The target is a protein tyrosine phosphatase from Oscillospiraceae, or possibly one domain of it, and the binder is a 71-residue miniprotein. All structures and outcomes here are computed, so each change in binding is a prediction rather than a measurement.

Target sequence: MCHGNICRSPMAATLMRVMAEAAGWGDSLWVDSCGVSGEEEGNPMDKRAIAVLLAHGIRPAKHEARRFSRSDYALYDDILCMEERNRRGLLRLTDGDPQGKIRLLLDYTEDPHDIEDPWYTGDFEKAYREIREGCTGYLRQFRLK

Starting binder: MIIKLPLPDVPVEVGGRRYNVRVMRLEKGMRYSYEYLRRRLRRAYPGLDEETAERILDAVIEVLEEEERRR

Backbone model:
């Protein structure tokens, strides 16, 4: 989960799907992404996010930005966001996260911190690396072999 | 990012009461982490005392290990 669903969160969903498929879980984990805001609704993944994925040998599927909904909260088990501002927005949208589904992606690492929005920083490679670290940590909870 | 897990039911009985914990199915030969199982239990039953929670966790582990032996 990120703000607009065009940079960090669709990149993260792409990485998680690739990593889950490599571990033999491709059809077992359902991974999607959405934004705290609807301001980018219907827009594709940012070309720079696509470029960094391609540079790492990853071909992303077509993406259309969409806003997080109450039905998403009901249907999905874990809601992983990029930065504290995202978490605060999600707490408002979920009436305080009563089922404890919301975490920062990097909470699954030994160095929890915000993944800065590359739309503003320009550093899509750093965002990619941090997202990959978070996805690695998330999948480790299932003791991948 | 939002993730839906494949969460088959694991019914157990502890102290004459029935509990059902939904946990991700692992590949054969993999092991569940205690932290993961405890998180699933606490989500399903947030008001459990620690002693009861540990007994339920042990029962869930026993079921999962038995199922792995049959696979």
């Amino acid at each position: 989960m990120c703000h607009g669903n065009i940079c960090r969160s669709p990149m993260a969903a792409t990485l998680m799907r690739v990593m889950a498929e490599a571990a033999g879980w491709g059809d077992s984990l359902w991974v999607d992404s959405c934004g705290v805001s609807g301001e980018e609704e219907g827009n594709p993944m940012d070309k720079r996010a696509i470029a960094v994925l391609l540079a790492h040998g990853i071909r992303p599927a077509k993406h259309e930005a969409r806003r997080f909904s109450r039905s998403d909260y009901a249907l999905y088990d874990d809601i992983l966001c990029m930065e504290e501002r995202n978490r605060r927005g999600l707490l408002r949208l979920t009436d305080g996260d009563p089922q404890g589904k919301i975490r920062l992606l990097l909470d699954y690492t030994e160095d929890p911190h915000d993944i800065e929005d590359p739309w503003y920083t320009g550093d899509f490679e750093k965002a990619y690396r941090e997202i990959r670290e978070g996805c690695t940590g998330y999948l480790r909870q299932f003791r991948l072999k | 990012m939002i993730i839906k897990l494949p969460l088959p039911d694991v019914p157990v009985e502890v102290g004459g009461r029935r509990y059902n914990v939904r946990v991700m199915r692992l590949e054969k030969g993999m092991r569940y982490s205690y932290e993961y199982l405890r998180r699933r239990l606490r989500r399903a039953y947030p008001g459990l005392d620690e002693e009861t929670a540990e007994r339920i966790l042990d029962a869930v582990i026993e079921v999962l290990e038995e199922e792995e032996r049959r696979r």

The binder's first strand lies between two target strands, hydrogen-bonding to the backbone of Trp30 and Asp32 on one side and of Asp77, Asp78 and Leu80 on the other. A binder loop and helix cover the target's nearby Trp25, Gln141 and Phe142. Each mutant is made from, and compared with, the best design so far, called the reference. Substitutions always refer to the binder.

Problem. Is predicted binding diminished in the Arg43→Lys mutant?

Solution. No, it is essentially undiminished, and the reference stays. Arg43, in the binder's helix, forms a salt bridge with target Asp78 and a hydrogen bond to the backbone of Asp77. Lysine keeps the charge but finds no lasting partner, which suggests these bonds contribute little here.

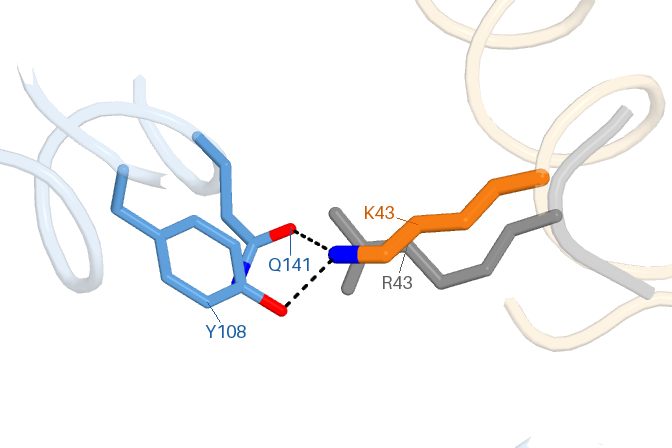
Arg43→Lys with target Tyr108 and Gln141, the old binder laid onto the new pose; the old side chain is gray, the new one orange and target residues blue. Only one of the repeated predictions is pictured each time, with dashes for its possible hydrogen bonds; only those that persist from model to model count as bonds in the text.

Problem. Does Met1→Gln/Ile2→Val/Lys4→Ala/Leu26→Trp leave predicted binding unchanged?

Solution. No, it goes down, and the mutant cannot be placed reliably. In the reference, binder Met1 sits among target Ala12, Ala13, Met16 and Val31, Ile2 meets Phe68 and Ile79, Lys4 lies along Trp30 and Tyr76, and Leu26 touches Phe142. A polar group in a greasy pocket and shorter strand side chains are plausible causes, but no substitution can be singled out.

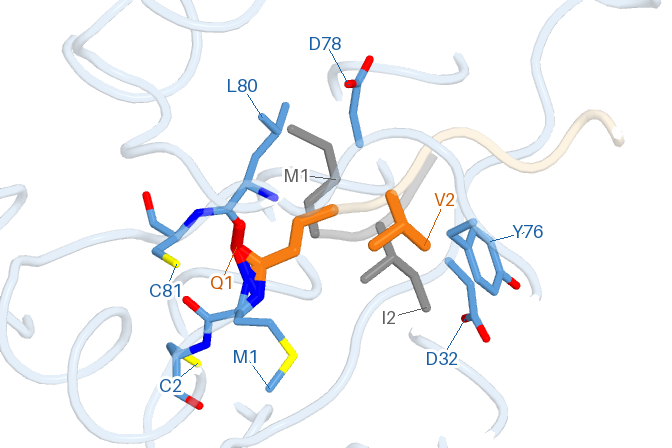
Met1→Gln and Ile2→Val, with target residues including Asp32, Tyr76 and Leu80.

Problem. Is Arg31→Glu a predicted upgrade over the reference?

Solution. No, it is a sideways move. The binder's loop arginine only grazes target Phe142 and Arg143, while glutamate rests against Leu144. Reversing the charge beside a target arginine might seem helpful, but no salt bridge appears.

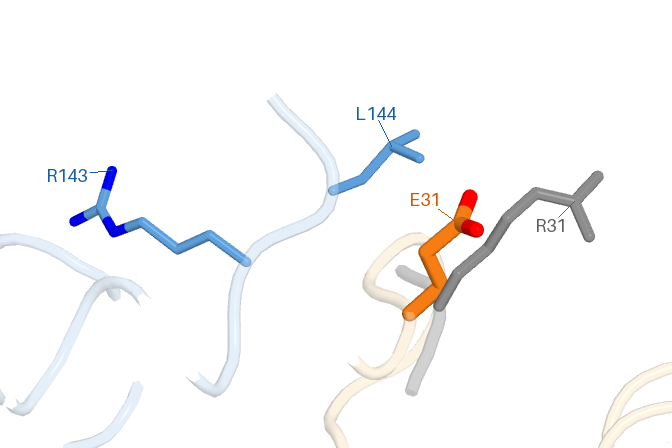
Arg31→Glu with target Arg143 and Leu144.

Problem. Say we engineer Pro8→Ile into the binder. Is the prediction a gain, a loss or no real change?

Solution. A gain, and this mutant becomes the reference. Neither side chain keeps a hold on the target. Elsewhere, binder Arg43 gains contact with target Gly100, while Lys4 loses Trp30 and Arg39 loses its salt bridge to Asp78. These shifts do not explain the result. Position 8 is in the binder's second strand, which isoleucine may simply suit better than proline.

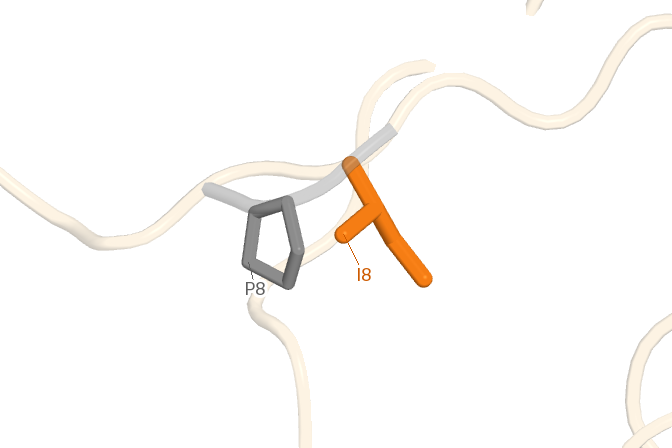
Pro8→Ile, with no target residue close enough to be drawn.

Problem. Is modelled binding diminished in the Lys4→Val mutant?

Solution. Yes, it is diminished, and the pose becomes uncertain. Lys4 pairs with the backbone of target Trp30 and lays its side chain against Tyr76. With the strand seated this way, short, branched valine may be a poor replacement for that long chain.

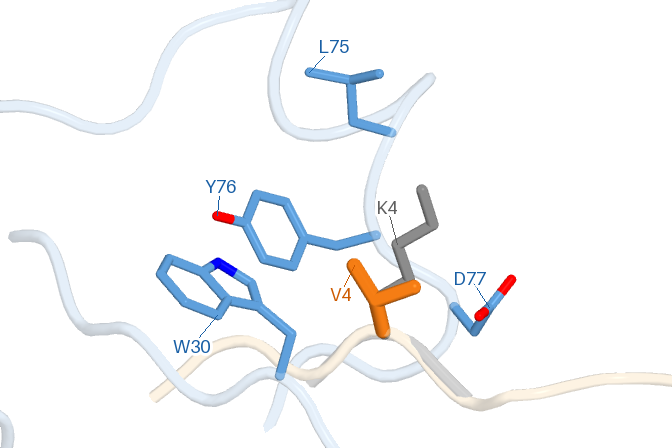
Lys4→Val with target Trp30, Leu75, Tyr76 and Asp77.

Problem. Does Lys4→Arg/Met30→Ile/Tyr32→Gly/Arg43→Gln leave computed binding unchanged?

Solution. Yes, about unchanged, so the reference stays. Arg4 keeps the backbone pairing and lies against both Trp30 and Tyr76 of the target. Binder Ile30 gives up methionine's contacts with target Trp25 and Lys145, and binder position 32 only brushes Arg143 either way. Gln43 retains just a hydrogen bond to the target's Gly100 backbone, but binder Arg40 picks up the salt bridge to Asp78. Gains and losses may be cancelling.

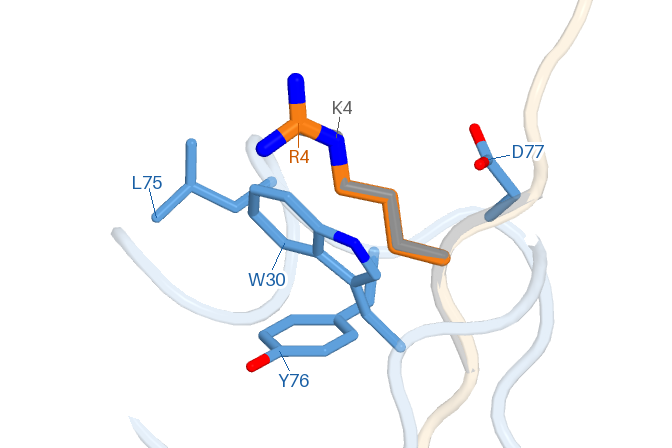
Lys4→Arg with target Trp30, Leu75, Tyr76 and Asp77.

Problem. Is Pro6→Asn an upgrade in predicted binding?

Solution. Yes, a large upgrade, and it becomes the reference. Pro6, at the end of the binder's first strand, merely touches target Ser28. Asn6 forms a backbone hydrogen bond with Ser28 and also reaches Trp30. Proline has no backbone NH to donate, so replacing it probably lets the strand pairing extend. The benefit may therefore owe more to losing proline than to asparagine itself.

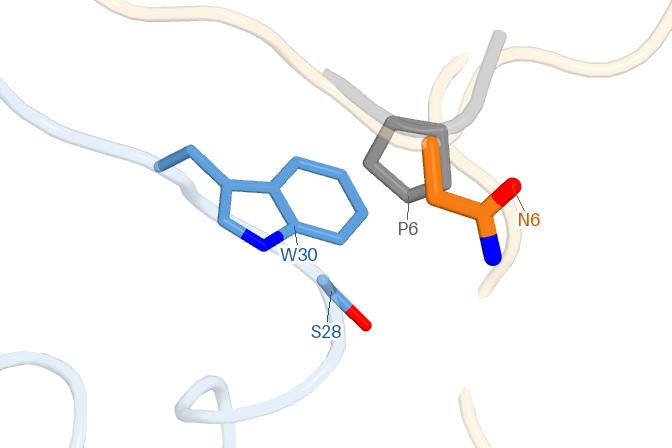
Pro6→Asn with target Ser28 and Trp30.

Problem. Say we introduce Met1→Ile/Ile2→Leu/Ile3→Leu/Arg39→Gln. Gain, loss or no real change in modelled binding?

Solution. No real change, and the reference is kept. The strand residues hold their backbone bonds and much the same neighbours on the target: Ala12, Ala13 and Met16 for Ile1, Phe68 and Ile79 for Leu2, and Leu29 and Tyr138 for Leu3. These pockets seem to accept similar aliphatic groups. In the binder's helix, Gln39 removes a positive charge near target Arg103 but also loses the hydrogen bond to Gln141.

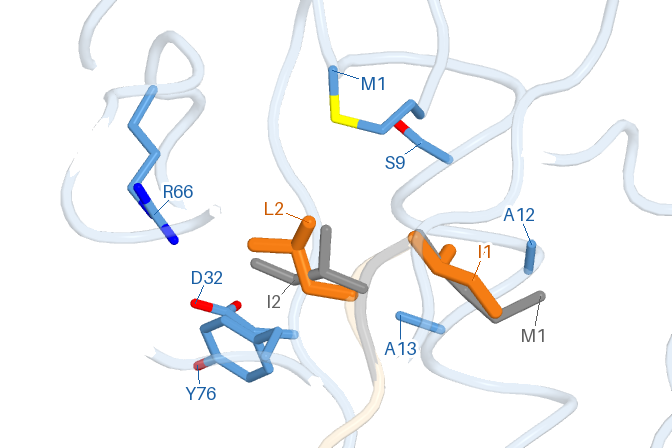
Met1→Ile and Ile2→Leu, with target residues including Ala12, Ala13, Asp32 and Tyr76.

Problem. Is predicted binding diminished in the Met1→Pro mutant?

Solution. No, it is about the same, and the reference stays. Proline keeps the backbone bond to target Leu80 and still touches Ala12 and Ala13, though it no longer reaches Met16, Val31 or Leu105. At the start of the chain, its ring apparently does not disturb the strand pairing.

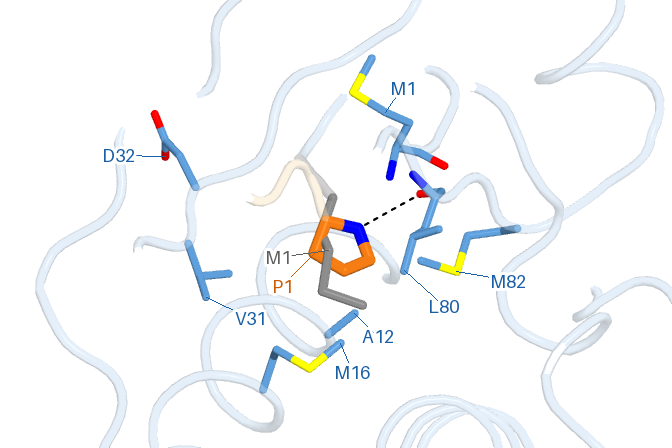
Met1→Pro, with target residues including Ala12, Met16, Val31 and Leu80.

Problem. Does Ile2→Val/Leu5→Val/Glu27→Leu/Arg39→Ile leave expected binding unchanged?

Solution. No, it goes down sharply. In the binder's strand, Val2 loses target Asp72 and Val5 loses Phe142. Loop residue Leu27 settles against target Gly24 and Trp25, but Ile39 drops the hydrogen bond to Gln141, and binder Ser33 loses its backbone bond to Phe142. The grip around that phenylalanine seems to loosen, although the blame cannot be divided among the substitutions.

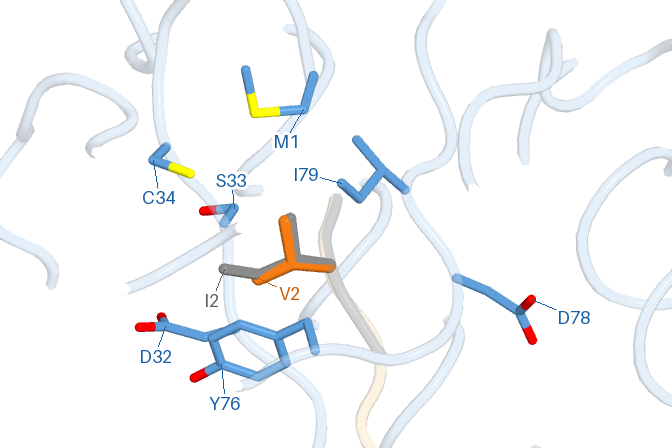
Ile2→Val, with target residues including Asp32, Cys34, Tyr76 and Ile79.

Problem. Is Met1→Pro/Lys4→Val/Met24→Ile/Met30→Glu a predicted upgrade over the reference?

Solution. Yes, it is an upgrade and becomes the reference. The pose shifts, with the binder's first strand sliding along by one residue. Pro1 now pairs with target Cys34 and touches Gly35, Cys81 and Leu90. Ile2 inherits the pocket at Ala12 and Ala13, and Ile3 takes the one at Phe68. Val4 leaves target Trp30 for Leu29 and Tyr138, bonding to the backbone of Asp77 and Asp78.

In the binder's loop, Ile24 keeps methionine's partners, target Trp25, Ser28, Leu29 and Phe142. Glu30 adds a hydrogen bond to Trp25 and a salt bridge with Arg143. No single substitution earns the credit. Pro1 alone was neutral and Val4 alone was harmful in the predictions, so valine's value probably depends on the shift into a hydrophobic pocket.

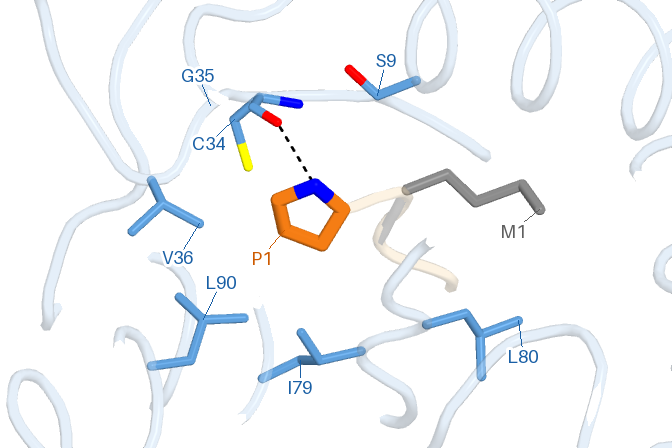
Met1→Pro, with target residues including Cys34, Gly35, Ile79 and Leu90.

Problem. Say we engineer in Leu7→Phe. Is the computed result a gain, a loss or no real change?

Solution. A large loss. Since the shift, binder Leu7 has supplied the backbone bond to target Ser28 and rested against Trp30. Phe7 gives up both and lies by Asp77 instead, while binder Asn6 loses a hydrogen bond to that aspartate. The bulkier ring appears to unseat this end of the strand.

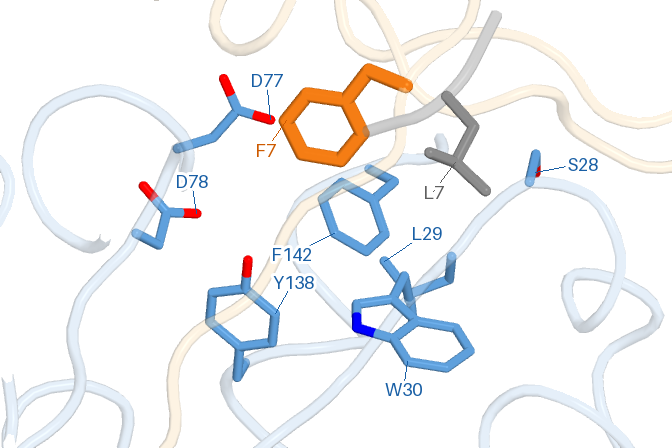
Leu7→Phe, with target residues including Ser28, Trp30 and Asp77.

Problem. Is predicted binding diminished in the Glu27→Lys mutant?

Solution. Yes, greatly diminished. The binder's loop glutamate touches target Gly24, and lysine touches both Gly24 and Trp25, while distant binder Pro1 loses Cys81. Such small changes do not account for the drop. Charge reversal in an already basic binder could matter, but that is conjecture.

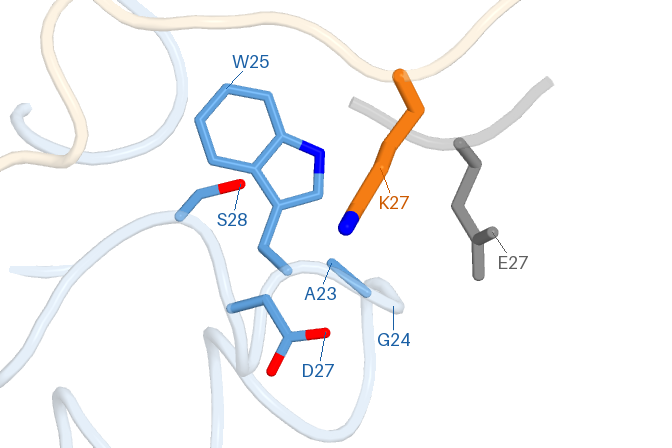
Glu27→Lys, with target residues including Gly24, Trp25 and Asp27.

Problem. Does Ile24→Tyr leave modelled binding unchanged?

Solution. No, it falls steeply, and no dependable pose emerges. Binder Ile24 nestles among target Trp25, Ser28, Leu29 and Phe142. This largely hydrophobic hollow may be particular about shape, and tyrosine brings a broad ring with a polar tip.

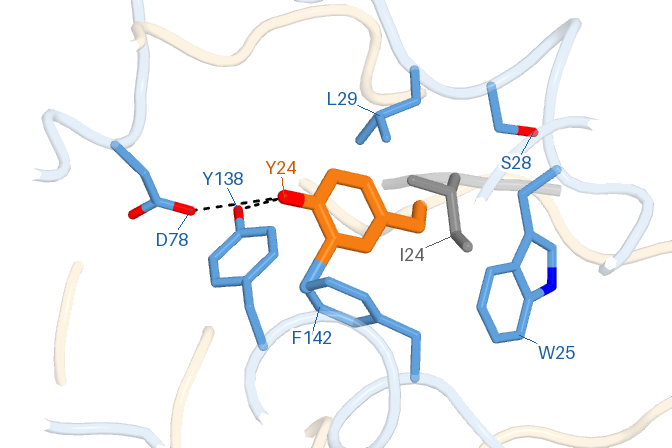
Ile24→Tyr, with target residues including Trp25, Ser28, Leu29 and Phe142.

Problem. Is Arg40→Leu an upgrade in expected binding?

Solution. No, it is a large downgrade, with an uncertain pose. Arg40, on the binder's helix, lies against target Asp77 and forms a salt bridge with it. Leucine cannot pair with a carboxylate, so the helix probably loses an anchor on this acidic patch.

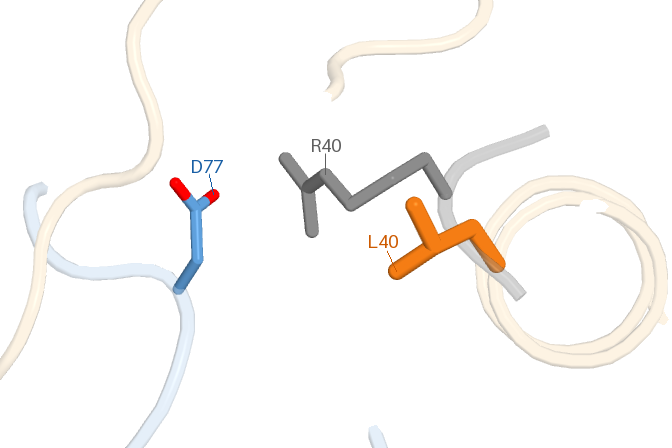
Arg40→Leu with target Asp77.

Problem. Say we build Pro1→Phe/Ile3→Tyr/Ile24→Phe/Glu30→Ile. Gain, loss or no real change in predicted binding?

Solution. A large loss, and the binder has no trustworthy placement. Aromatic rings replace compact side chains beside target Cys34, Phe68 and Leu29, and binder Ile30 cannot make glutamate's polar bonds to target Trp25 and Arg143. Crowding and lost charge pairing are both plausible, but this mutant cannot separate them.

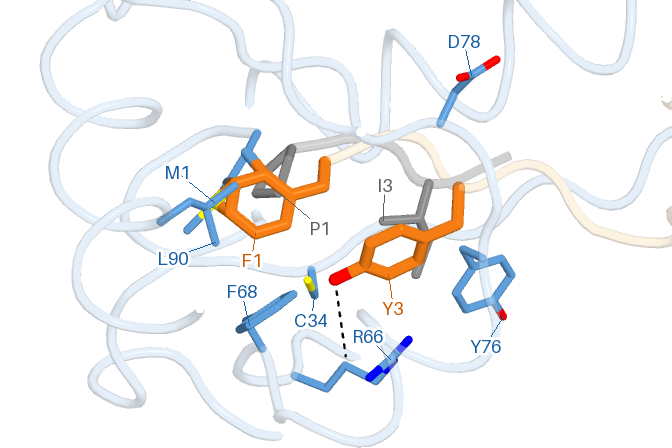
Pro1→Phe and Ile3→Tyr, with target residues including Cys34, Phe68, Tyr76 and Leu90.

Problem. Is computed binding diminished in the Ile24→Leu mutant?

Solution. Yes, severely, and the pose is unreliable. Leucine matches isoleucine in size and greasiness but branches farther from the backbone. Methionine occupied the same hollow by target Trp25 and Phe142 before the shift, so branching next to the backbone is not always required. The likeliest reading is that the present pose is very sensitive to shape here.

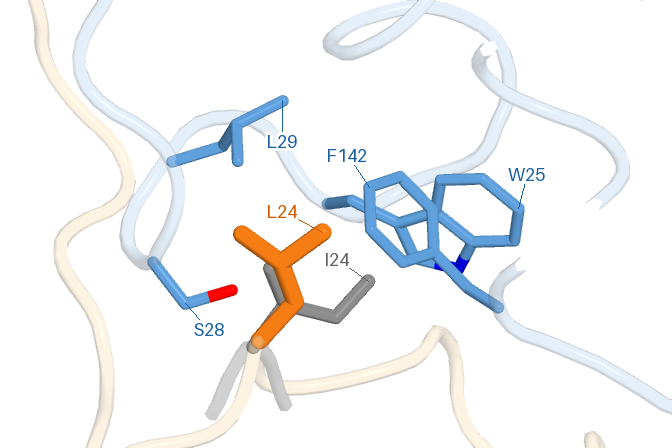
Ile24→Leu with target Trp25, Ser28, Leu29 and Phe142, the mutant laid onto the reference pose.

Problem. Does Tyr36→Pro leave predicted binding unchanged?

Solution. No, it goes down a long way, and the complex cannot be modelled with confidence. Binder Tyr36 leans on target Gln141 and Phe142. Proline removes that aromatic surface and may also distort the helix that carries Arg39, Arg40 and Arg43.

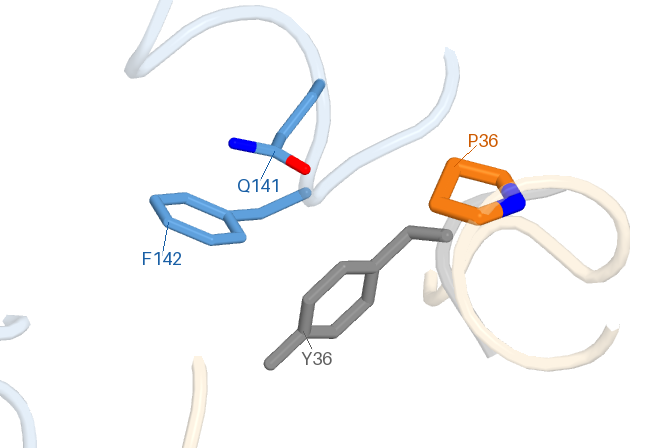
Tyr36→Pro with target Gln141 and Phe142, the mutant laid onto the reference pose.

Problem. Is Ile3→Phe a predicted upgrade over the reference?

Solution. No, it is a sideways move, and the reference stays. Phe3 keeps the backbone bond to target Asp32 and isoleucine's contacts with Cys34, Phe68, Asp72, Tyr76 and Ile79, and adds Ser33. This pocket seems to have room for a ring without rewarding it.

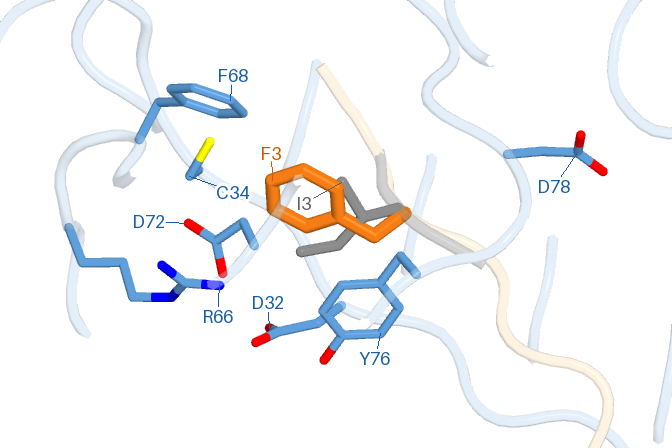
Ile3→Phe, with target residues including Asp32, Cys34, Phe68 and Tyr76.

The best design overall carries Met1→Pro/Lys4→Val/Pro6→Asn/Pro8→Ile/Met24→Ile/Met30→Glu. It is predicted to bind far better than the starting binder, and its interface is modelled with confidence.

Final binder: PIIVLNLIDVPVEVGGRRYNVRVIRLEKGERYSYEYLRRRLRRAYPGLDEETAERILDAVIEVLEEEERRR

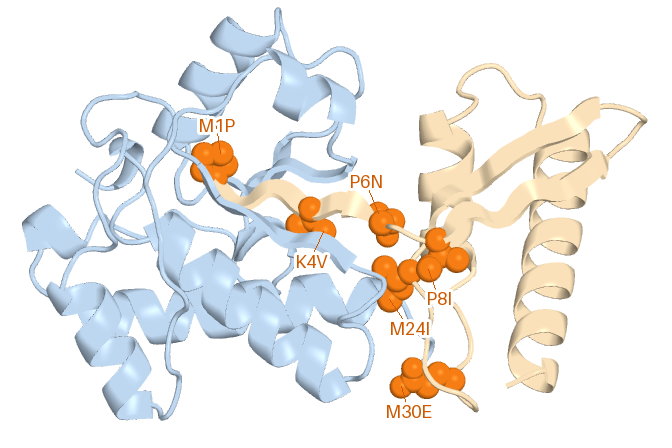
The whole final complex, with the target pale blue, the binder pale orange and the side chains that differ from the start as orange spheres.

Against this target, the predictions favor a binder strand paired along the backbone on both sides, from target Cys34 to Ser28 and from Leu80 to Asp77. Proline is accepted at the tip but is best avoided at binder positions 6 and 8. In the final pose, aliphatic side chains at binder positions 2 and 4 fill the pockets by target Ala12 and Met16 and by Leu29 and Tyr138. Position 3 takes isoleucine or phenylalanine beside target Phe68, while position 7 does better with leucine than phenylalanine against Trp30.

Beyond the strand, the predictions favor binder Ile24 in the hollow by target Trp25 and Phe142, Tyr36 against Gln141 and Phe142, and Arg40 paired with Asp77. Binder Glu30 complements target Arg143, though its contribution is never isolated, and binder positions 31, 39 and 43 look more forgiving in the earlier pose. The substitutions to avoid are leucine or tyrosine at binder position 24, lysine at 27, proline at 36 and leucine at 40.